A binder for this site on the DUF493 domain-containing protein from Nevskia faces mixed chemistry. Exposed strands present leucine and phenylalanine side chains close to lysines and arginines, while the neighbouring loops add hydroxyl groups and more positive charge. Covering the greasy surface means also accommodating polar groups that would otherwise be solvated by water.

Target sequence: MNDAAPQPETPAAPAGLVYPCEFPLKVFIRPDEEAAARIAKLAHEQLAVGAVITTSRRLSSTGKYLALTLNFVAEDADHANRVIKAVMADPGVLLAL

Starting minibinder, three helices in 63 residues: DDPFTYEDAEEMASDLFAEFGGRIVEVIKKPGENLEKERDKMTDWTYNLLVNVHKILEKRVFN

A model of the two together, with the target as the first chain:
């Protein structure tokens, strides 16, 4: 049973996490000059004032996508899901989880 | 726009598997469901890429 029924638009974070925790969000985007900074800003806007987000990135071997890791403290599962939803709103994002 | 290839899907799947390991089945369920919901917001190239990524990940988990 690999496919589940459609879920609400606010997906839950994976089970087994103890919040608050460091959350390493993976985001795959089309590479463009400002894409990484734009995505990091969208994620940061979901965090508390003064919160820190760290970003690492790797260009794919063919150069066709950037793999980003956004590390931030998620206060609970709903918070993590808000960050995911916010970055997914950008049309350059291929996948976020 | 350059089309994504199967090799791009293999690399993206490897990036995901390296991060999540055995948890990947649980992690990809929601993005897979959202893929069909969001189909009209993406190009055929992007859709085919993500479909192939999900297929590769399922094969790696279930052999």
């Amino acid at each position: 049973m690999n496919d589940a029924a459609p879920q609400p638009e606010t997906p839950a974070a994976p089970a087994g996490l103890v919040y608050p925790c460091e959350f390493p969000l993976k985001v795959f985007i089309r590479p463009d000059e400002e894409a990484a900074a734009r995505i990091a800003k969208l994620a940061h806007e979901q965090l508390a004032v003064g919160a820190v987000i760290t970003t690492s990135r790797r260009l794919s071997s063919t150069g066709k996508y950037l793999a980003l890791t956004l590390n931030f403290v998620a206060e609970d599962a709903d918070h993590a899901n808000r960050v995911i939803k916010a970055v997914m709103a950008d049309p350059g994002v291929l996948l976020a989880l | 726009d350059d089309p994504f290839t199967y090799e791009d899907a293999e690399e993206m799947a490897s990036d995901l598997f390296a991060e999540f390991g055995g948890r990947i089945v649980e992690v990809i369920k929601k993005p897979g469901e959202n893929l069909e919901k969001e189909r009209d917001k993406m190009t055929d190239w992007t859709y085919n890429l993500l479909v192939n990524v999900h297929k590769i990940l399922e094969k790696r988990v279930f052999n």

All structures and binding effects described here, however plausible, were computed rather than measured. Each step modified the working design, the best sequence up to that point, and was compared with it. Substitutions always refer to the binder.

## Step 1: M12L and E33W

M12, in helix 1, lay against target F28 and Y65 and shared a backbone hydrogen bond with the latter, while E33 had no lasting contact. Here the pair sharply lowered predicted binding, and no reliable pose emerged. Branched leucine may have fitted the aromatic rings less well than flexible methionine, although neither substitution was tested alone.

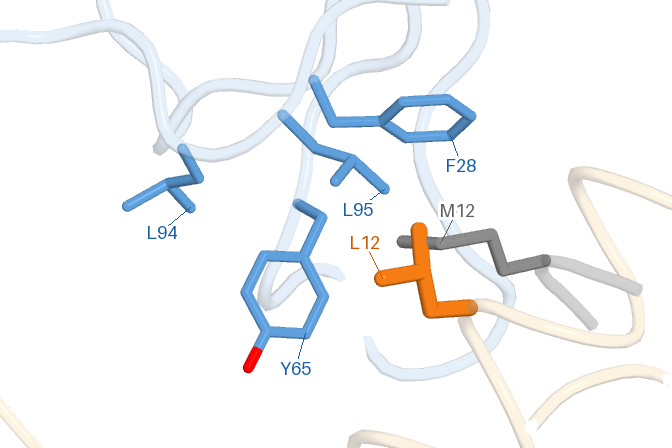
M12L near target F28, Y65, L94 and L95, with the old side chain gray, the new one orange and target residues blue. These views use one predicted model apiece and draw its polar contacts as dashes; the description keeps to bonds found in a majority of the models.

## Step 2: F20H

F20, in helix 1, rested on target K26 and L97. As far as predicted binding went, F20H was highly detrimental. The binder could not be placed with confidence, perhaps because the smaller, more polar ring gave up packing that this sequence relied on.

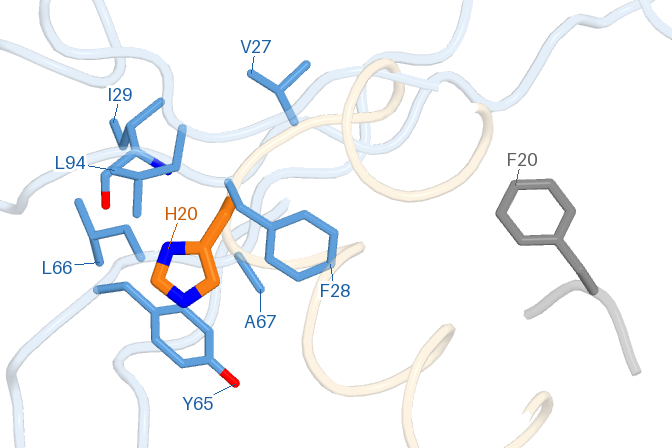
F20H laid onto the earlier pose, with target residues including F28, Y65 and L94.

## Step 3: E11Q, I28V, E33A and F62L

E11, in helix 1, formed a salt bridge with target R58 and hydrogen bonds with target S61. I28 grazed target L97, and E33 and F62 had no steady partners. The thing to know about this set is that it greatly weakened the modelled interaction, leaving no dependable pose. Neutralizing E11 is a plausible cause, but it was not isolated.

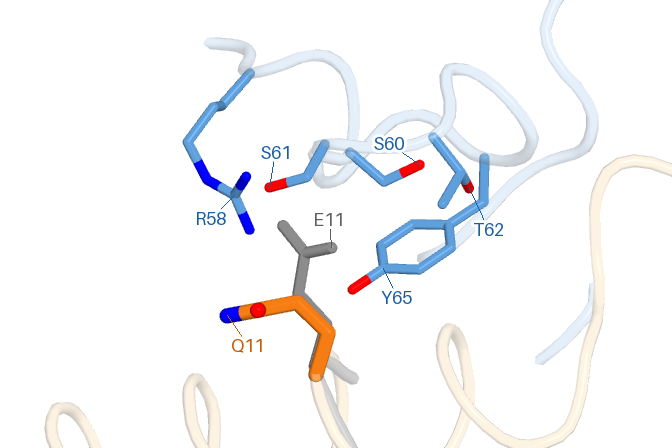
E11Q laid onto the earlier pose, beside target R58, S60 and S61.

## Step 4: D2E

D2, in the opening loop, only brushed target K64. Here D2E raised predicted binding and entered the working design. The longer glutamate made the same marginal contact, so the contacts do not explain the gain.

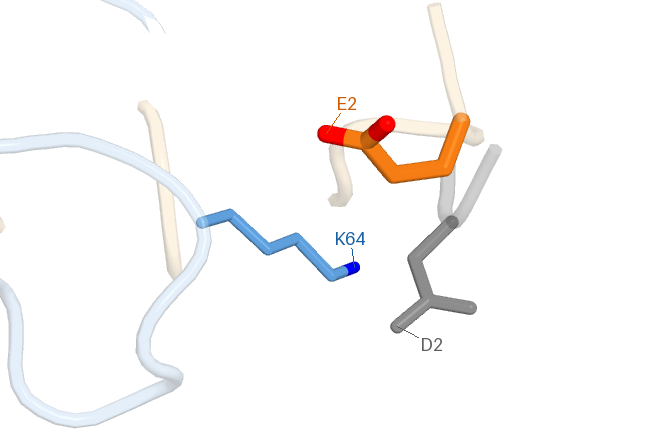
D2E beside target K64.

## Step 5: D8E, D15M, L16V and V27L

D8 bonded to target T62 and K64, and D15 engaged target F28, R58 and Y65. L16 covered target F28 and, with V27, target L97. For predicted binding, the combination was severely detrimental. No trustworthy pose remained, possibly because a salt bridge was removed just as the nearby nonpolar packing was reshaped.

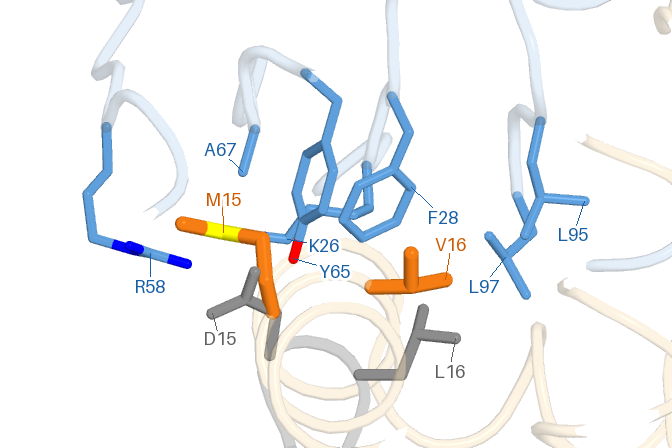
D15M and L16V laid onto the earlier pose, near target F28, R58, Y65 and L97.

## Step 6: E19T and P31L

E19, in helix 1, formed a salt bridge with target K26, and P31, in helix 2, touched target L95. The pair greatly strengthened the modelled interaction and was carried forward.

T19 and L31 packed against the same partners, while the bridge to target K26 passed to binder D15. Binder D8 and K30 gained packing, V27 lost it, and D15 and T46 lost hydrogen bonds. Leucine probably suited both the helix and its greasy neighbour better than proline, but either substitution could have been responsible.

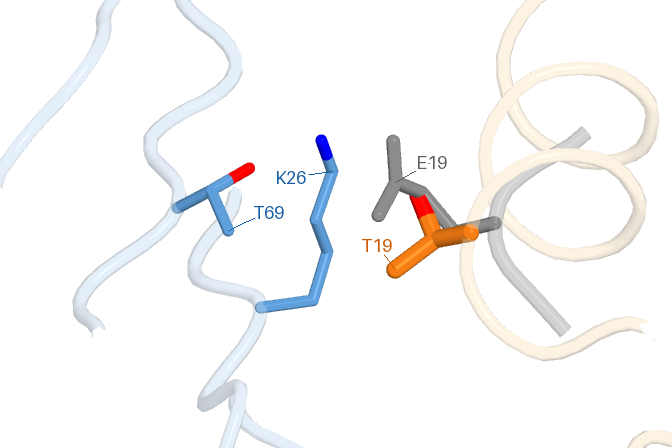
E19T beside target K26 and T69.

## Step 7: K30E

Binder K30, in helix 2, lay against target L97. Here reversing its charge lowered predicted binding steeply. E30 kept that contact, but distant binder F4 came away from target K64 and L94. The local contacts offer no clear explanation.

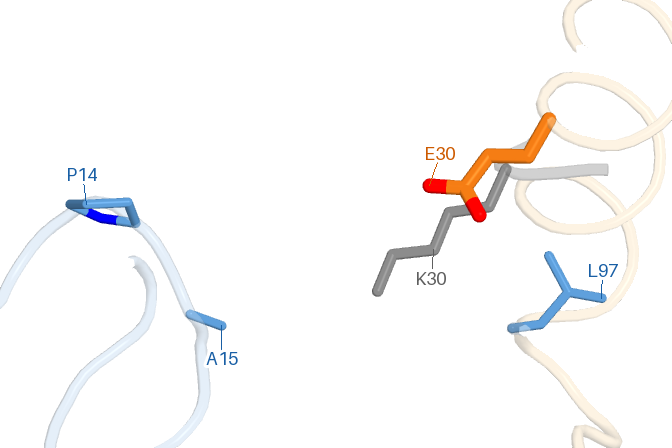
K30E near target P14, A15 and L97.

## Step 8: D1Q

D1, originally paired with target R30, by now had no persistent contact. As far as predicted binding went, D1Q was beneficial, and it was kept. Q1 found no steady partner either, leaving the gain unexplained.

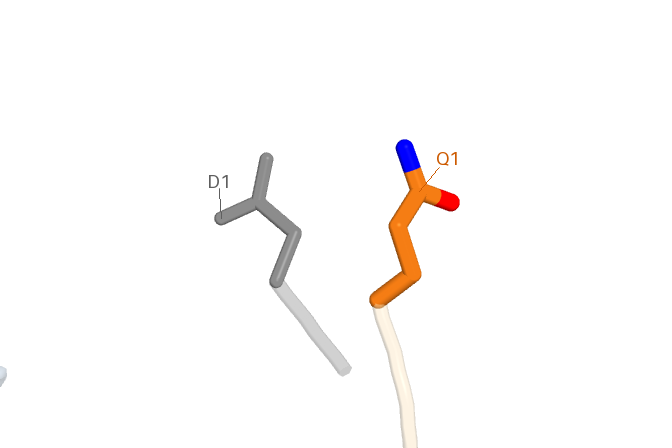
D1Q, with no target residue close enough to draw.

## Step 9: E11M and L16Q

E11 held target R58, S60 and S61, while L16 sat against target K26 and F28. The thing to know about this pair is that it badly weakened the computed interaction. No convincing pose formed, perhaps because a nonpolar side chain now faced polar partners and a polar one faced an aromatic ring.

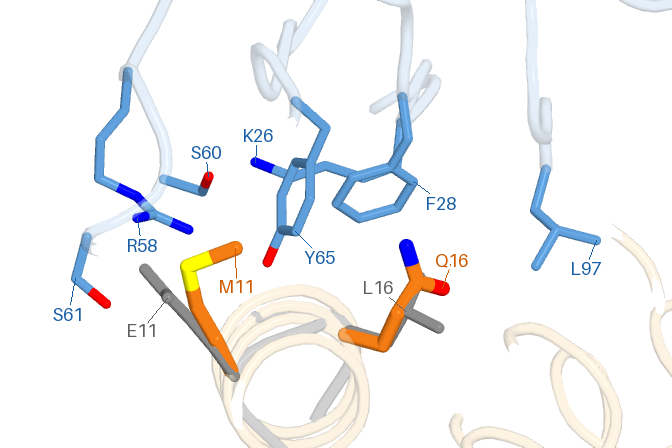
E11M and L16Q laid onto the earlier pose, near target K26, F28, R58 and S61.

## Step 10: N34I

N34, in helix 2, skimmed target L95, A96 and L97. Here N34I kept predicted binding about steady and was not adopted. I34 settled against target L95 and binder E26 reached target A15, but binder D8 lost packing with target T62. These small changes may have cancelled.

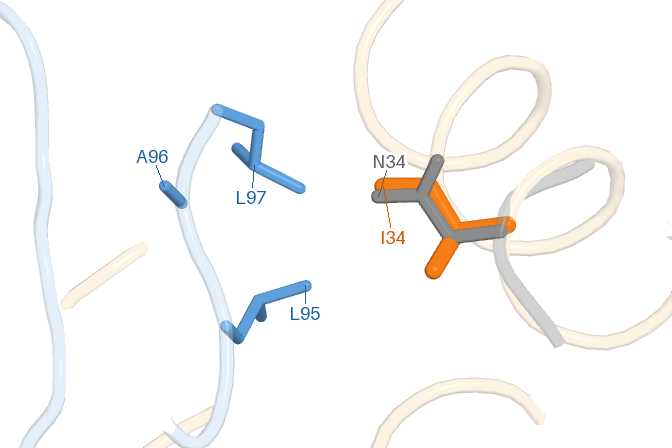
N34I beside target L95, A96 and L97.

## Step 11: E11H, M12F, D15L and L31F

E11 and D15 both paired with target R58, and D15 also with target K26. M12 touched target F28 and Y65, and L31 target L95. For predicted binding, the set was strongly detrimental.

In a shifted pose, H11 touched target T62, F12 and L15 spread over more surface, and F31 kept its partner. Binder P3 and F4 lost their hold on target K64. Broader packing apparently could not make up for the missing salt bridges and loop contacts.

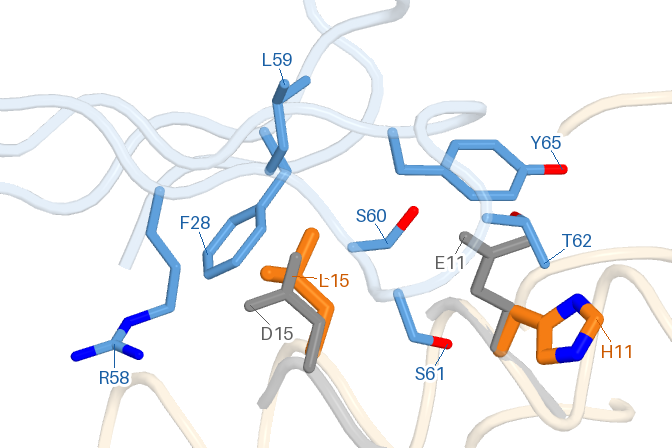
D15L and E11H near target F28, R58 and T62, with the old binder laid onto the new pose.

## Step 12: E11K

E11 linked target R58 with the backbone and side chain of target S61. This single substitution greatly weakened the modelled interaction. The pose moved, K11 touched only target T62, and binder D15 lost its bridge to target K26. Like every earlier replacement at position 11, lysine removed the carboxylate, and it was probably repelled by the arginine too.

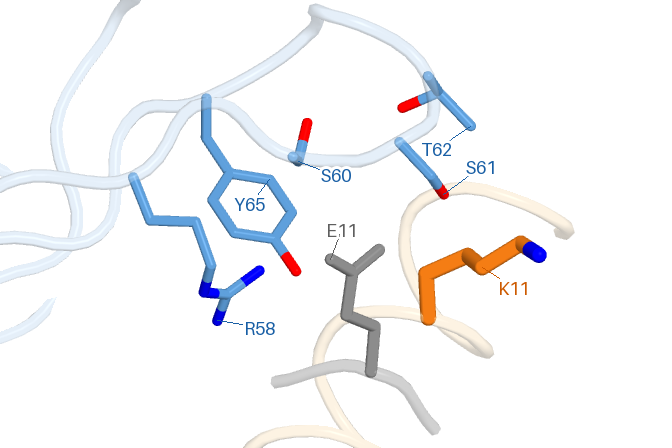
E11K near target R58, S61 and T62.

## Step 13: E7Y, L16F, F20E and R23L

L16 and F20 together covered target K26, F28 and L97. E7 grazed target S61 and T62, and R23, in a loop, touched target L17. Here the substitutions drastically lowered predicted binding, and the pose became uncertain. Crowding at position 16 or a charge against target L97 could have contributed.

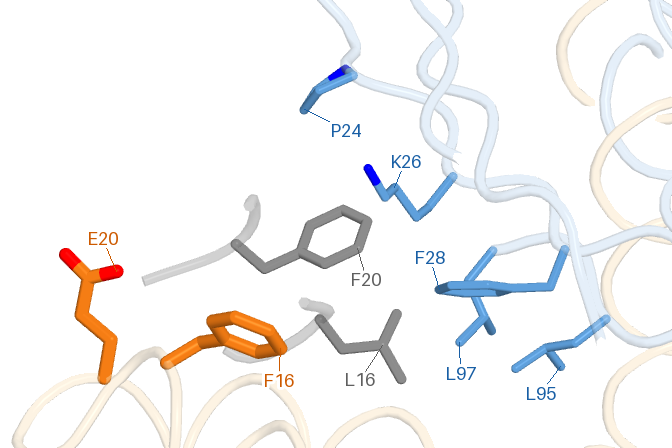
L16F and F20E laid onto the earlier pose, near target K26, F28 and L97.

## Step 14: D15E, F20H, K30E and W45D

D15 bridged target K26 and R58, F20 rested on target K26 and L97, and K30 now just brushed that leucine. W45, in helix 3, had no steady contact. As far as predicted binding went, the set was beneficial, and all four joined the working design.

E15 kept both bridges and added packing against target K26. H20 and E30 hydrogen-bonded to the target backbone at L97 and A15 respectively, and D45 formed a salt bridge with target R30. F20H and K30E had each fared badly alone, so their effects apparently depended on context. The new acids at 15 and 45 may have compensated, though no variant separated their contributions.

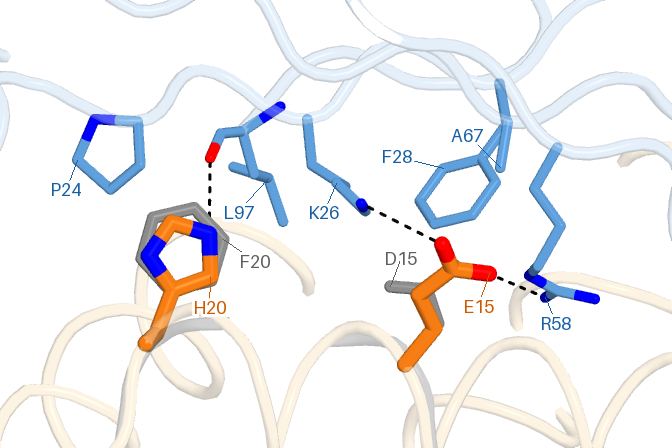
D15E and F20H near target K26, F28, R58 and L97.

## Step 15: F4W and D8W

F4 nestled among target R30, K64, Y65 and L94, while D8 bonded to target T62 and K64. The thing to know about these tryptophans is that they severely weakened the computed interaction. W4 had no stable contact, W8 lay on target K64 and Y65 without the polar bonds, and binder P3 lost its backbone hydrogen bond. Together the rings were probably too bulky for this corner.

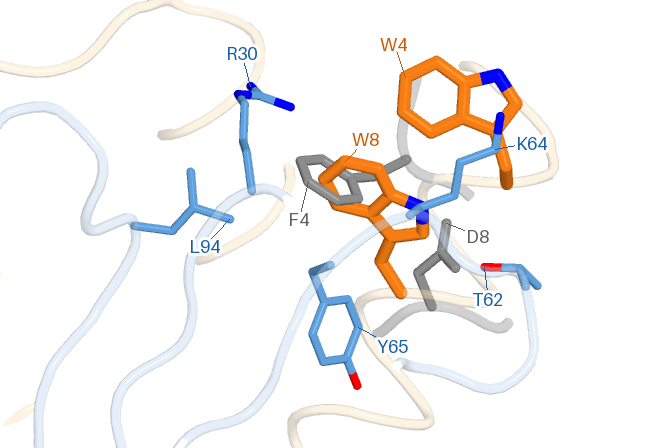
D8W and F4W near target R30, T62, K64, Y65 and L94.

## Step 16: P3E

P3 hydrogen-bonded through its backbone to target K64. Here P3E left predicted binding essentially unchanged and was not retained. E3 made the same bond, which presumably depended little on the side chain.

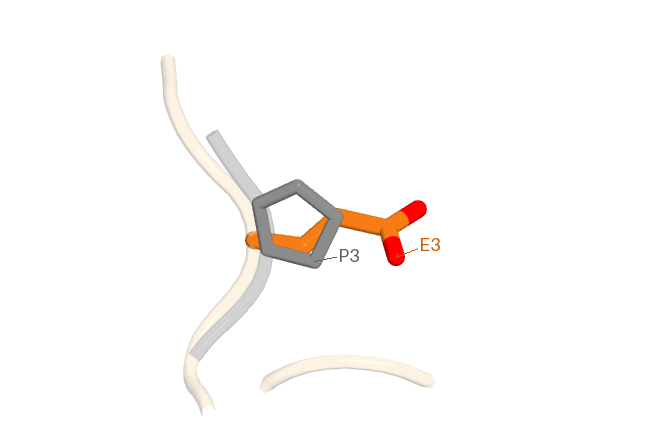
P3E, with no target residue near enough to be shown.

## Step 17: E7D

E7, in helix 1, touched target T62. For predicted binding, E7D was roughly neutral, and the working design stood. The shorter D7 lost that contact and binder D8 stopped packing there too, suggesting that this packing contributed little.

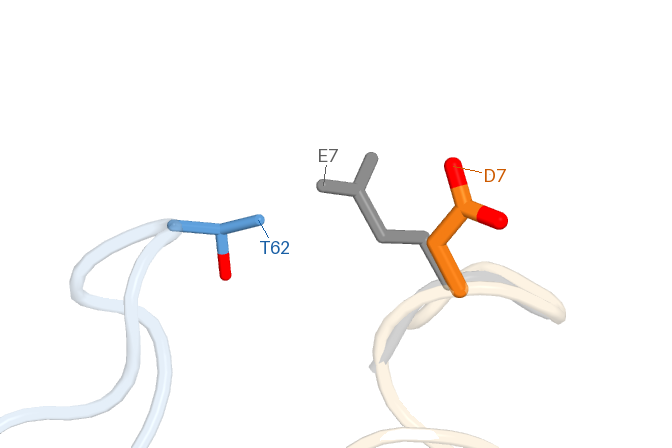
E7D beside target T62.

## What this target wants from a binder

The best design came from step 14 and was predicted to bind far better than the start. It carried D1Q, D2E, D15E, E19T, F20H, K30E, P31L and W45D.

Final sequence: QEPFTYEDAEEMASELFATHGGRIVEVIKELGENLEKERDKMTDDTYNLLVNVHKILEKRVFN

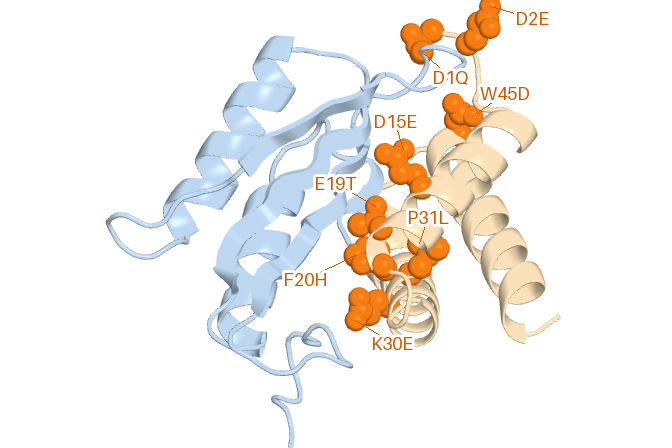
The final complex, with the target pale blue, the binder pale orange and side chains that differ from the start as orange spheres.

The predictions favored acids along helix 1: D8 for target T62 and K64, an acid at 15 between target K26 and R58, and, most clearly, E11 for target R58 and S61. Beside them they favored moderately sized nonpolar side chains, with M12 and L16 over target F28, F4 against target Y65 and L94, and L31 on target L95. T19, H20, E30 and D45 completed the interface, though support for these, as for most positions, came from grouped substitutions.

The predictions argued against removing the helix 1 acids at 8, 11 and 15 for extra hydrophobic contact, putting tryptophans at 4 and 8 together, or introducing H20 or E30 alone. Positions 3, 7 and 34 tolerated the changes tried.